Researcher: The target is the twitching motility protein PilT from Rickettsiales: MKAVFDTNILIDYLSGNLLTYKELKLYKNPQISIITKMEILVGASKDNQEMIREFLDNFTIINLNEEIAEVTVGIRKEHKIKLPDAIIWATAKYSNSLLITRNTKDFPAQAPDIKIPYNI

The starting nanobody is: QVQLVESGGGLVQAGGSLRLSCAASGSPIRLYHMGWYRQAPGKQRELVAAIELEGDTIYADSVKGRFTISRGNAKNTVYLQMNSLSVEDTAVYYCAASMRLSVGLMRDEANVKYWGQGTQVTVSS

Predicted starting complex, target first:
């Protein structure tokens, strides 16, 4: 089974959450959207940027393309979620992957392709 | 950038004990698999012990039961307790770190990203 990880999961790891590591190791080739890479790097400091880039090297980064853009539009219209989140979910759909997230506010928790791996 | 500094090496009689410490700076070790390698004169560098992020440990067969690796995340330090030392344990001991997410990757020296400078352990008969 393949997985795309939402930004909040990567933040959990960087904060030292071992439940996050247990989830990440379930997938041989963990994936993130280019949006997630951008969000993580925007939050990086000069002091930790090198370490954060080292961590991001563990992921396959999926770039935005026309197919993802079309799926994003559909998600945005159907679910009324913000564009960055819609892109991340569309990336998971494009990649035939689960979306791993803790965001139960914006993502419908009952969707068959969404996994909530733990509570904090 | 992780910097690793070993301490606790020295001269010890066969049958004795030593405790090596590896102080890390620049990044928290809780994000890394940590380990100890050693290199005896004329030999290739070999894994001695590793401790994974989750706390699982790996030992070389030659040290199993005699050596214990541990980590103190709050002190950002990794330890190697070495008991029942013999002359075959004489080597330079290196602290090592890897951020690769796969289990067991400390077994492959090529996956080690950061190395300490090494500390000499000499066991006399």
């Amino acid at each position: 089974m393949k997985a795309v990880f939402d930004t909040n999961i990567l933040i959990d790891y960087l904060s030292g959450n071992l439940l996050t590591y247990k989830e990440l190791k379930l997938y041989k080739n963990p994936q993130i959207s280019i949006i997630t890479k951008m969000e993580i790097l925007v939050g990086a400091s000069k002091d930790n940027q090198e370490m954060i880039r080292e961590f991001l090297d563990n992921f396959t980064i999926i770039n935005l393309n026309e197919e993802i853009a079309e799926v994003t539009v559909g998600i945005r219209k159907e679910h009324k979620i913000k564009l960055p989140d819609a892109i991340i979910w569309a990336t998971a759909k494009y990649s035939n992957s689960l979306l791993i997230t803790r965001n139960t506010k914006d993502f419908p928790a009952q969707a068959p392709d969404i996994k909530i791996p733990y509570n904090i | 950038q992780v910097q690793l500094v070993e301490s606790g090496g020295g001269l010890v009689q066969a049958g004795g004990s030593l405790r090596l410490s590896c102080a890390a700076s620049g990044s928290p070790i809780r994000l890394y698999h940590m380990g100890w390698y050693r290199q005896a004169p004329g030999k290739q560098r070999e894994l001695v012990a590793a401790i994974e992020l989750e706390g699982d440990t790996i030992y070389a067969d030659s040290v199993k039961g005699r050596f214990t690796i541990s980590r103190g995340n709050a002190k950002n330090t990794v330890y190697l307790q070495m008991n029942s030392l013999s002359v075959e344990d004489t080597a330079v001991y290196y602290c090592a770190a890897s951020m690769r997410l796969s289990v067991g990757l400390m077994r492959d020296e090529a996956n080690v990203k950061y190395w300490g400078q090494g500390t000499q352990v000499t066991v006399s008969s």

Modeller: All structures and effects on binding here are computed estimates, untested by experiment.

Researcher: Numbering each chain sequentially, does the P28F variant in the binder's CDR1 still hold onto the target as well as before?

Modeller: Yes, and it is predicted to hold even better. Pro28 has no steady contact, whereas Phe28 rests against target Asn48 and Met51. Binder Tyr32 also reaches Met51, so better coverage of this hydrophobic side chain probably helps. This variant becomes the reference.

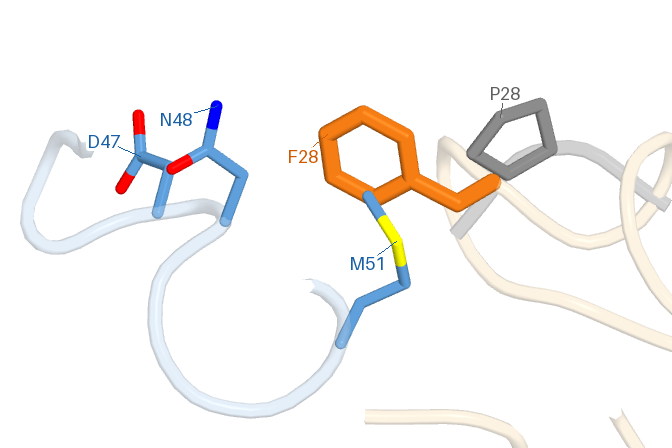
P28F beside target Asp47, Asn48 and Met51, with the old side chain gray, the new one orange and target residues blue. Here and below, any dashes link polar atoms that lie close in one sampled model; the text goes by what most predictions agree on, which may be fewer bonds.

Researcher: After Y32N, also in CDR1, how well does this binder bind?

Modeller: Probably far less well than the reference. Tyr32 lies against target Met51 and Glu54 and hydrogen-bonds to the latter. Asparagine keeps no lasting contact, apparently being too short to reach. Tyr32 stays.

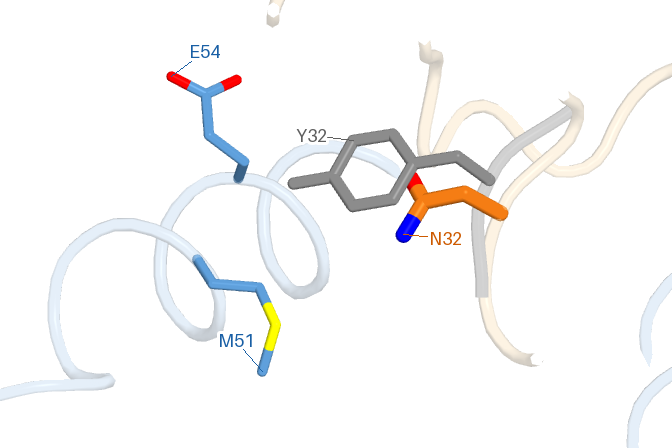
Y32N with target Met51 and Glu54.

Researcher: Is this binder improved by E52D in CDR2?

Modeller: It appears so in the predictions. Both acids touch and hydrogen-bond to target Tyr21 and form a salt bridge with target Lys25, so the contacts don't explain the gain. The shorter side chain may give up less freedom on binding. Asp52 joins the reference.

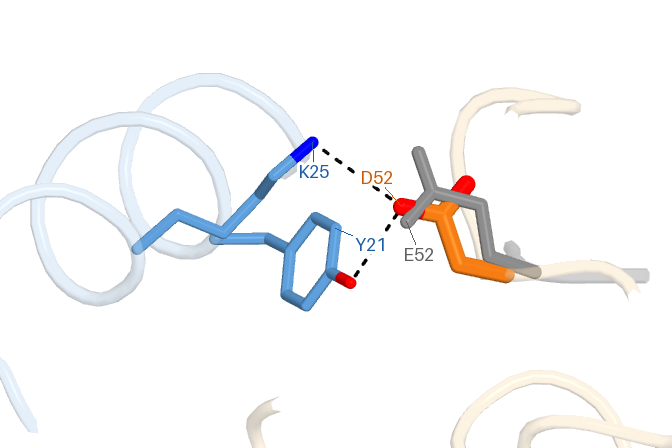
E52D with target Tyr21 and Lys25.

Researcher: Is the interaction likely to be reinforced by R100Y in CDR3?

Modeller: No, it is predicted to be undermined. Arg100 only grazes target Asp57 and Asn58, and tyrosine grazes Asn58 alone. Binder Leu101 also loses contact with target Tyr13. Arginine's positive charge may attract Asp57 even without a close pairing, and it is retained.

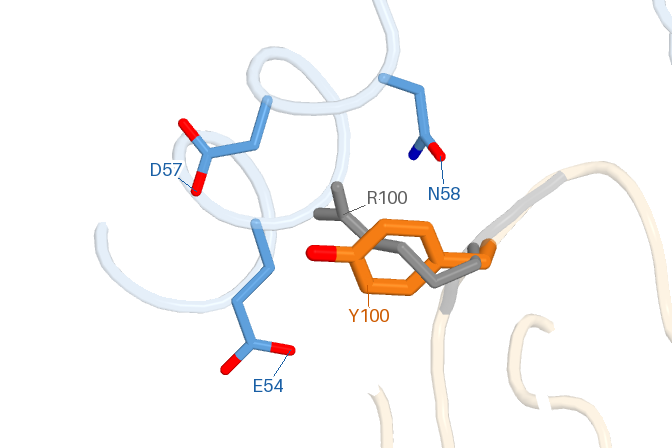
R100Y with target Glu54, Asp57 and Asn58.

Researcher: Evaluate M99Q in CDR3: better binder, worse binder, or equivalent?

Modeller: A worse binder, as modelled. Met99 nestles among target Met51, Glu54 and Phe55, with its backbone hydrogen-bonded to Asn58. Glutamine keeps all that and adds a hydrogen bond to the Phe55 backbone. That bond may not repay the cost of taking a polar amide out of water into a largely hydrophobic site.

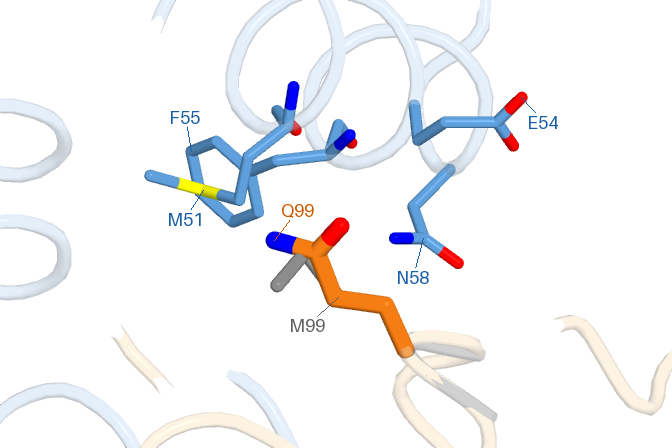
M99Q with target Met51, Glu54, Phe55 and Asn58.

Researcher: Does the R100W variant hold on as well as the reference?

Modeller: No, it is expected to hold less well. Tryptophan settles against target Asp57 and Asn58, which arginine only brushes, and further contacts appear elsewhere. These gains don't account for the decline, but losing the positive charge might. The reference is unchanged.

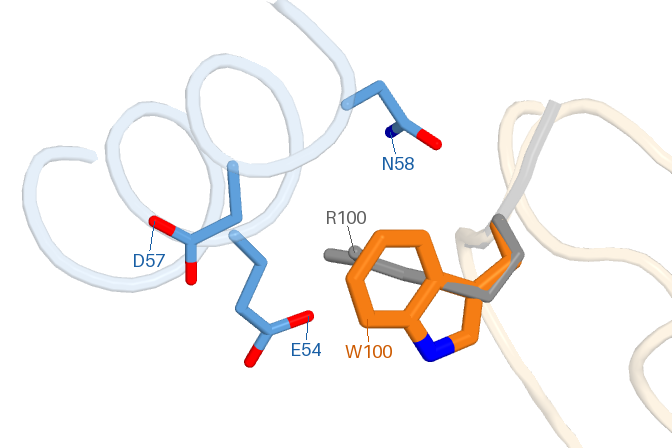
R100W with target Glu54, Asp57 and Asn58.

Researcher: After K113N in CDR3, how well does it bind?

Modeller: Better than before, by prediction. Lys113 forms a salt bridge with target Glu50 and leans on target Glu54; asparagine keeps only the second contact. However, neighboring binder Tyr114 gains hydrogen bonds to both glutamates, and binder His33 gains one to target Tyr21. A smaller polar residue may give Tyr114 room to engage the acids. Asn113 is carried forward.

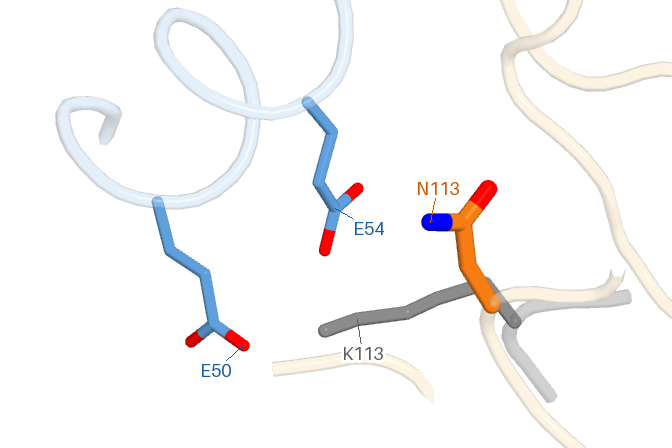
K113N with target Glu50 and Glu54.

Researcher: Is this binder improved by F28L?

Modeller: It appears not; predicted binding is about the same. Leucine meets target Asn48 and Met51 just as phenylalanine does, while other contacts come and go. A sizeable hydrophobic side chain seems sufficient here, with or without a ring. The reference keeps Phe28.

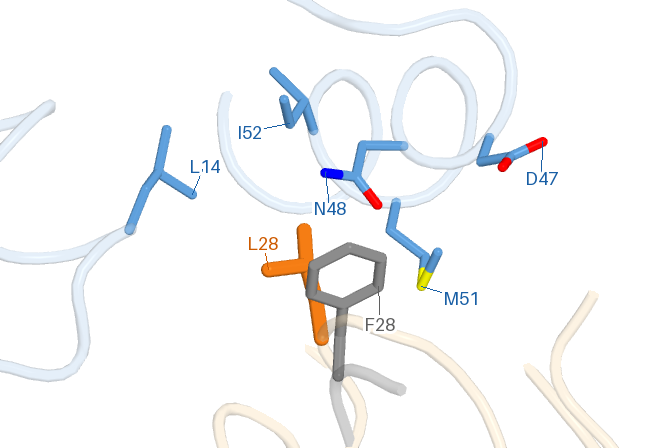
F28L with target Leu14, Asp47, Asn48, Met51 and Ile52.

Researcher: Is M99F likely to reinforce the interaction?

Modeller: No, the modelled interaction is greatly undermined. Phenylalanine retains target Met51, Phe55 and Asn58 as partners but trades target Glu54 for Tyr13. Binder Tyr32 loses its hydrogen bond to target Glu54, and binder Tyr114 its bond to target Glu50. The rigid ring probably disturbs a site where flexible methionine fits.

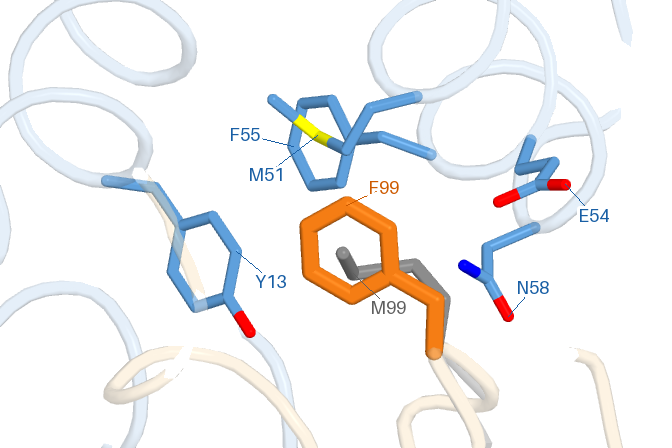
M99F with target Tyr13, Met51, Glu54, Phe55 and Asn58.

Researcher: Evaluate L53Y in CDR2: better, worse, or equivalent?

Modeller: A far worse binder in the predictions. Leu53 sits against target Tyr13 and Tyr21. Tyrosine keeps both and extends to target Gly16 and Leu18, hydrogen-bonding to the Gly16 backbone, while binder His33 loses its bond to Tyr21. The extra bulk may upset the fit, though the contacts hardly explain so large a drop.

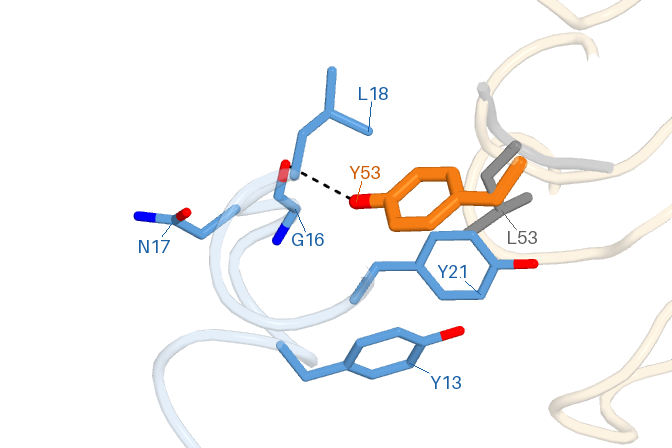
L53Y with target Tyr13, Gly16, Asn17, Leu18 and Tyr21.

Researcher: Does the L53D variant hold on as well as the reference?

Modeller: No, its computed hold is much weaker. Aspartate gives up both target tyrosines and merely skims Leu18, and binder Glu54 loses its salt bridge to target Lys22. A short, charged group seems a poor match for this aromatic surface. Leu53 stays.

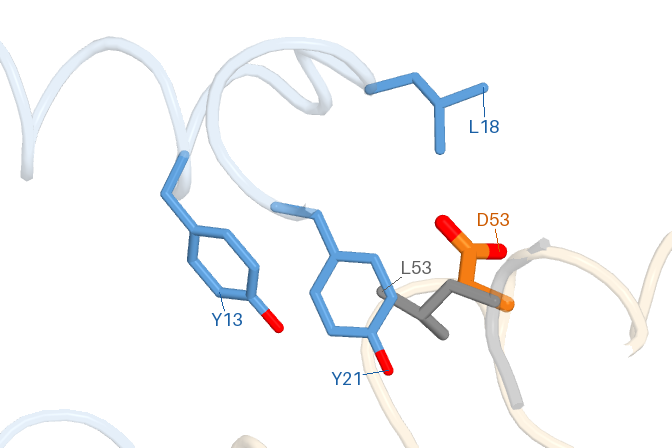
L53D with target Tyr13, Leu18 and Tyr21.

Researcher: After R100E, how well does this binder bind?

Modeller: Far less well, the predictions suggest. Glutamate keeps a glancing contact with target Asn58 but none with Asp57. Repulsion from that aspartate could explain why reversing the charge costs more than removing it.

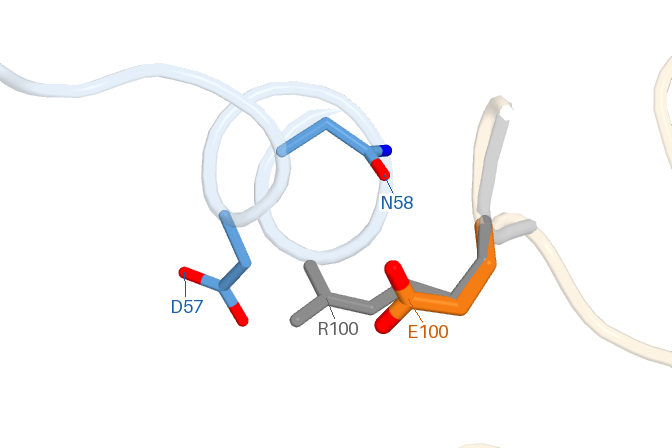
R100E with target Asp57 and Asn58.

Researcher: Is this binder improved by D52P?

Modeller: It appears not; predicted binding worsens. Proline scarcely reaches target Tyr21 and can supply neither aspartate's hydrogen bond to it nor the salt bridge with Lys25. Binder Glu54 and Asp56 lose their bridges to that lysine too, suggesting that the whole acidic cluster is disturbed.

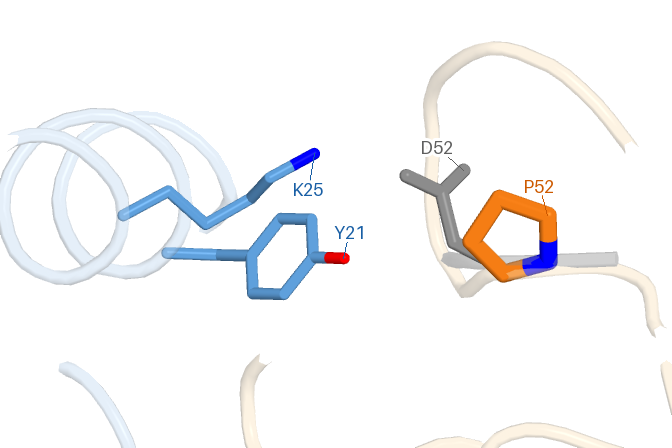
D52P with target Tyr21 and Lys25.

Researcher: Is the interaction likely to be reinforced by R100H?

Modeller: No, it is expected to weaken. Histidine lightly touches target Asn58 and loses arginine's faint contact with Asp57. It is mostly uncharged at neutral pH, which again fits a preference for positive charge. Arg100 remains.

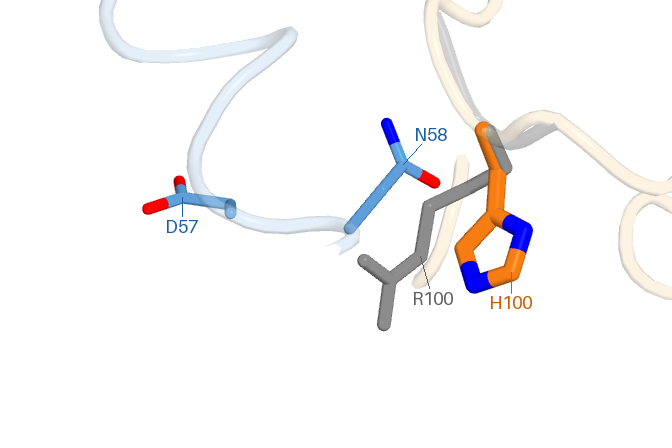
R100H with target Asp57 and Asn58.

Researcher: Evaluate Y32W: better, worse, or equivalent?

Modeller: Far worse, as computed. Tryptophan makes only marginal contact with target Met51 and loses tyrosine's hydrogen bond to target Glu54. Binder Leu31 also comes away from Met51. Aromatic character alone seems insufficient; tyrosine's size and hydroxyl probably both matter.

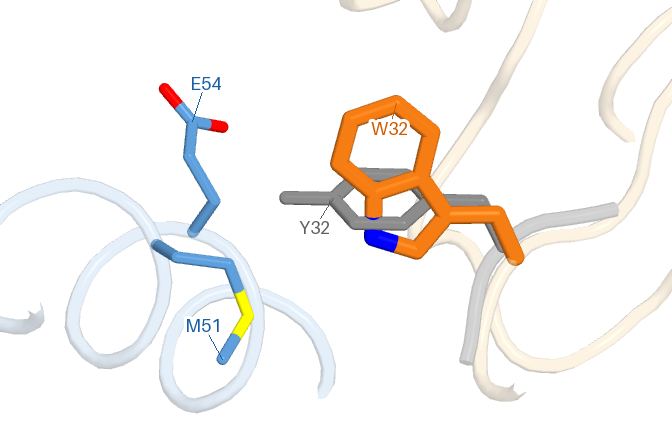
Y32W with target Met51 and Glu54.

Researcher: Does the N113L variant still hold on as well as before?

Modeller: No, it is predicted to hold far less well. Leucine lies against target Glu54 as asparagine does, but binder Tyr114 no longer rests on that residue. Since the two side chains are fairly close in size, a nonpolar group beside the target's acids is a plausible cause.

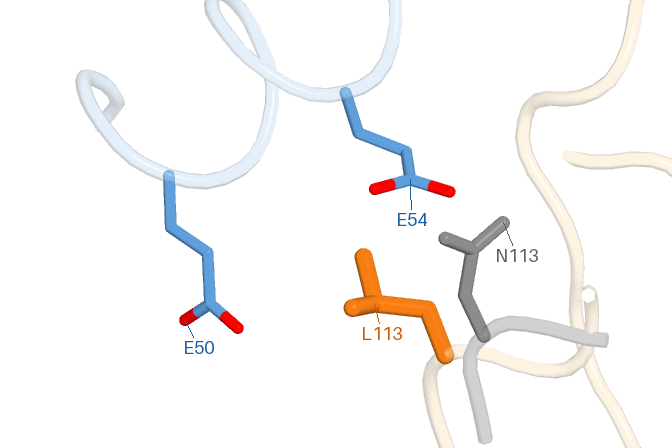
N113L with target Glu50 and Glu54.

Researcher: Which design ranks best overall?

Modeller: The one carrying P28F+E52D+K113N. It is predicted to bind far better than the start, with a confidently modelled interface. Its sequence is: QVQLVESGGGLVQAGGSLRLSCAASGSFIRLYHMGWYRQAPGKQRELVAAIDLEGDTIYADSVKGRFTISRGNAKNTVYLQMNSLSVEDTAVYYCAASMRLSVGLMRDEANVNYWGQGTQVTVSS

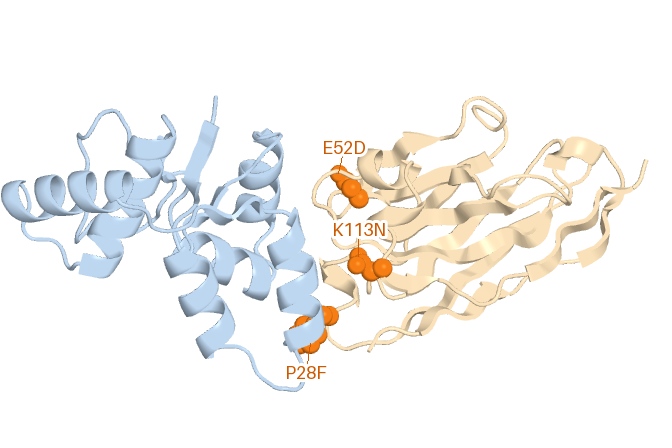
The final complex, with the target pale blue, the binder pale orange and the P28F+E52D+K113N side chains as orange spheres.

Researcher: What does this target want from a binder?

Modeller: The predictions favor hydrophobic cover around target Met51 and Phe55, with phenylalanine or leucine at binder position 28 and flexible methionine at 99. They also favor a compact leucine at 53 against target Tyr13 and Tyr21. Binder Leu31 and Leu101 add nonpolar contacts, though no variant tests them.

Target Glu50 and Glu54 are best met by hydrogen bonds from binder Tyr32 and Tyr114, alongside a small polar asparagine at 113. Target Lys22 and Lys25 pair with the binder's acidic cluster at 52, 54 and 56, with aspartate preferred at 52. Near target Asp57, arginine is favored at 100 despite its slight contact.

The predictions disfavor glutamine or phenylalanine at 99, a ring or an acid at 53, a smaller or larger residue at 32, proline at 52, leucine at 113, and removing or especially reversing the charge at 100. Extra contacts alone are a poor guide, since M99Q, R100W and L53Y each add some and still rank lower.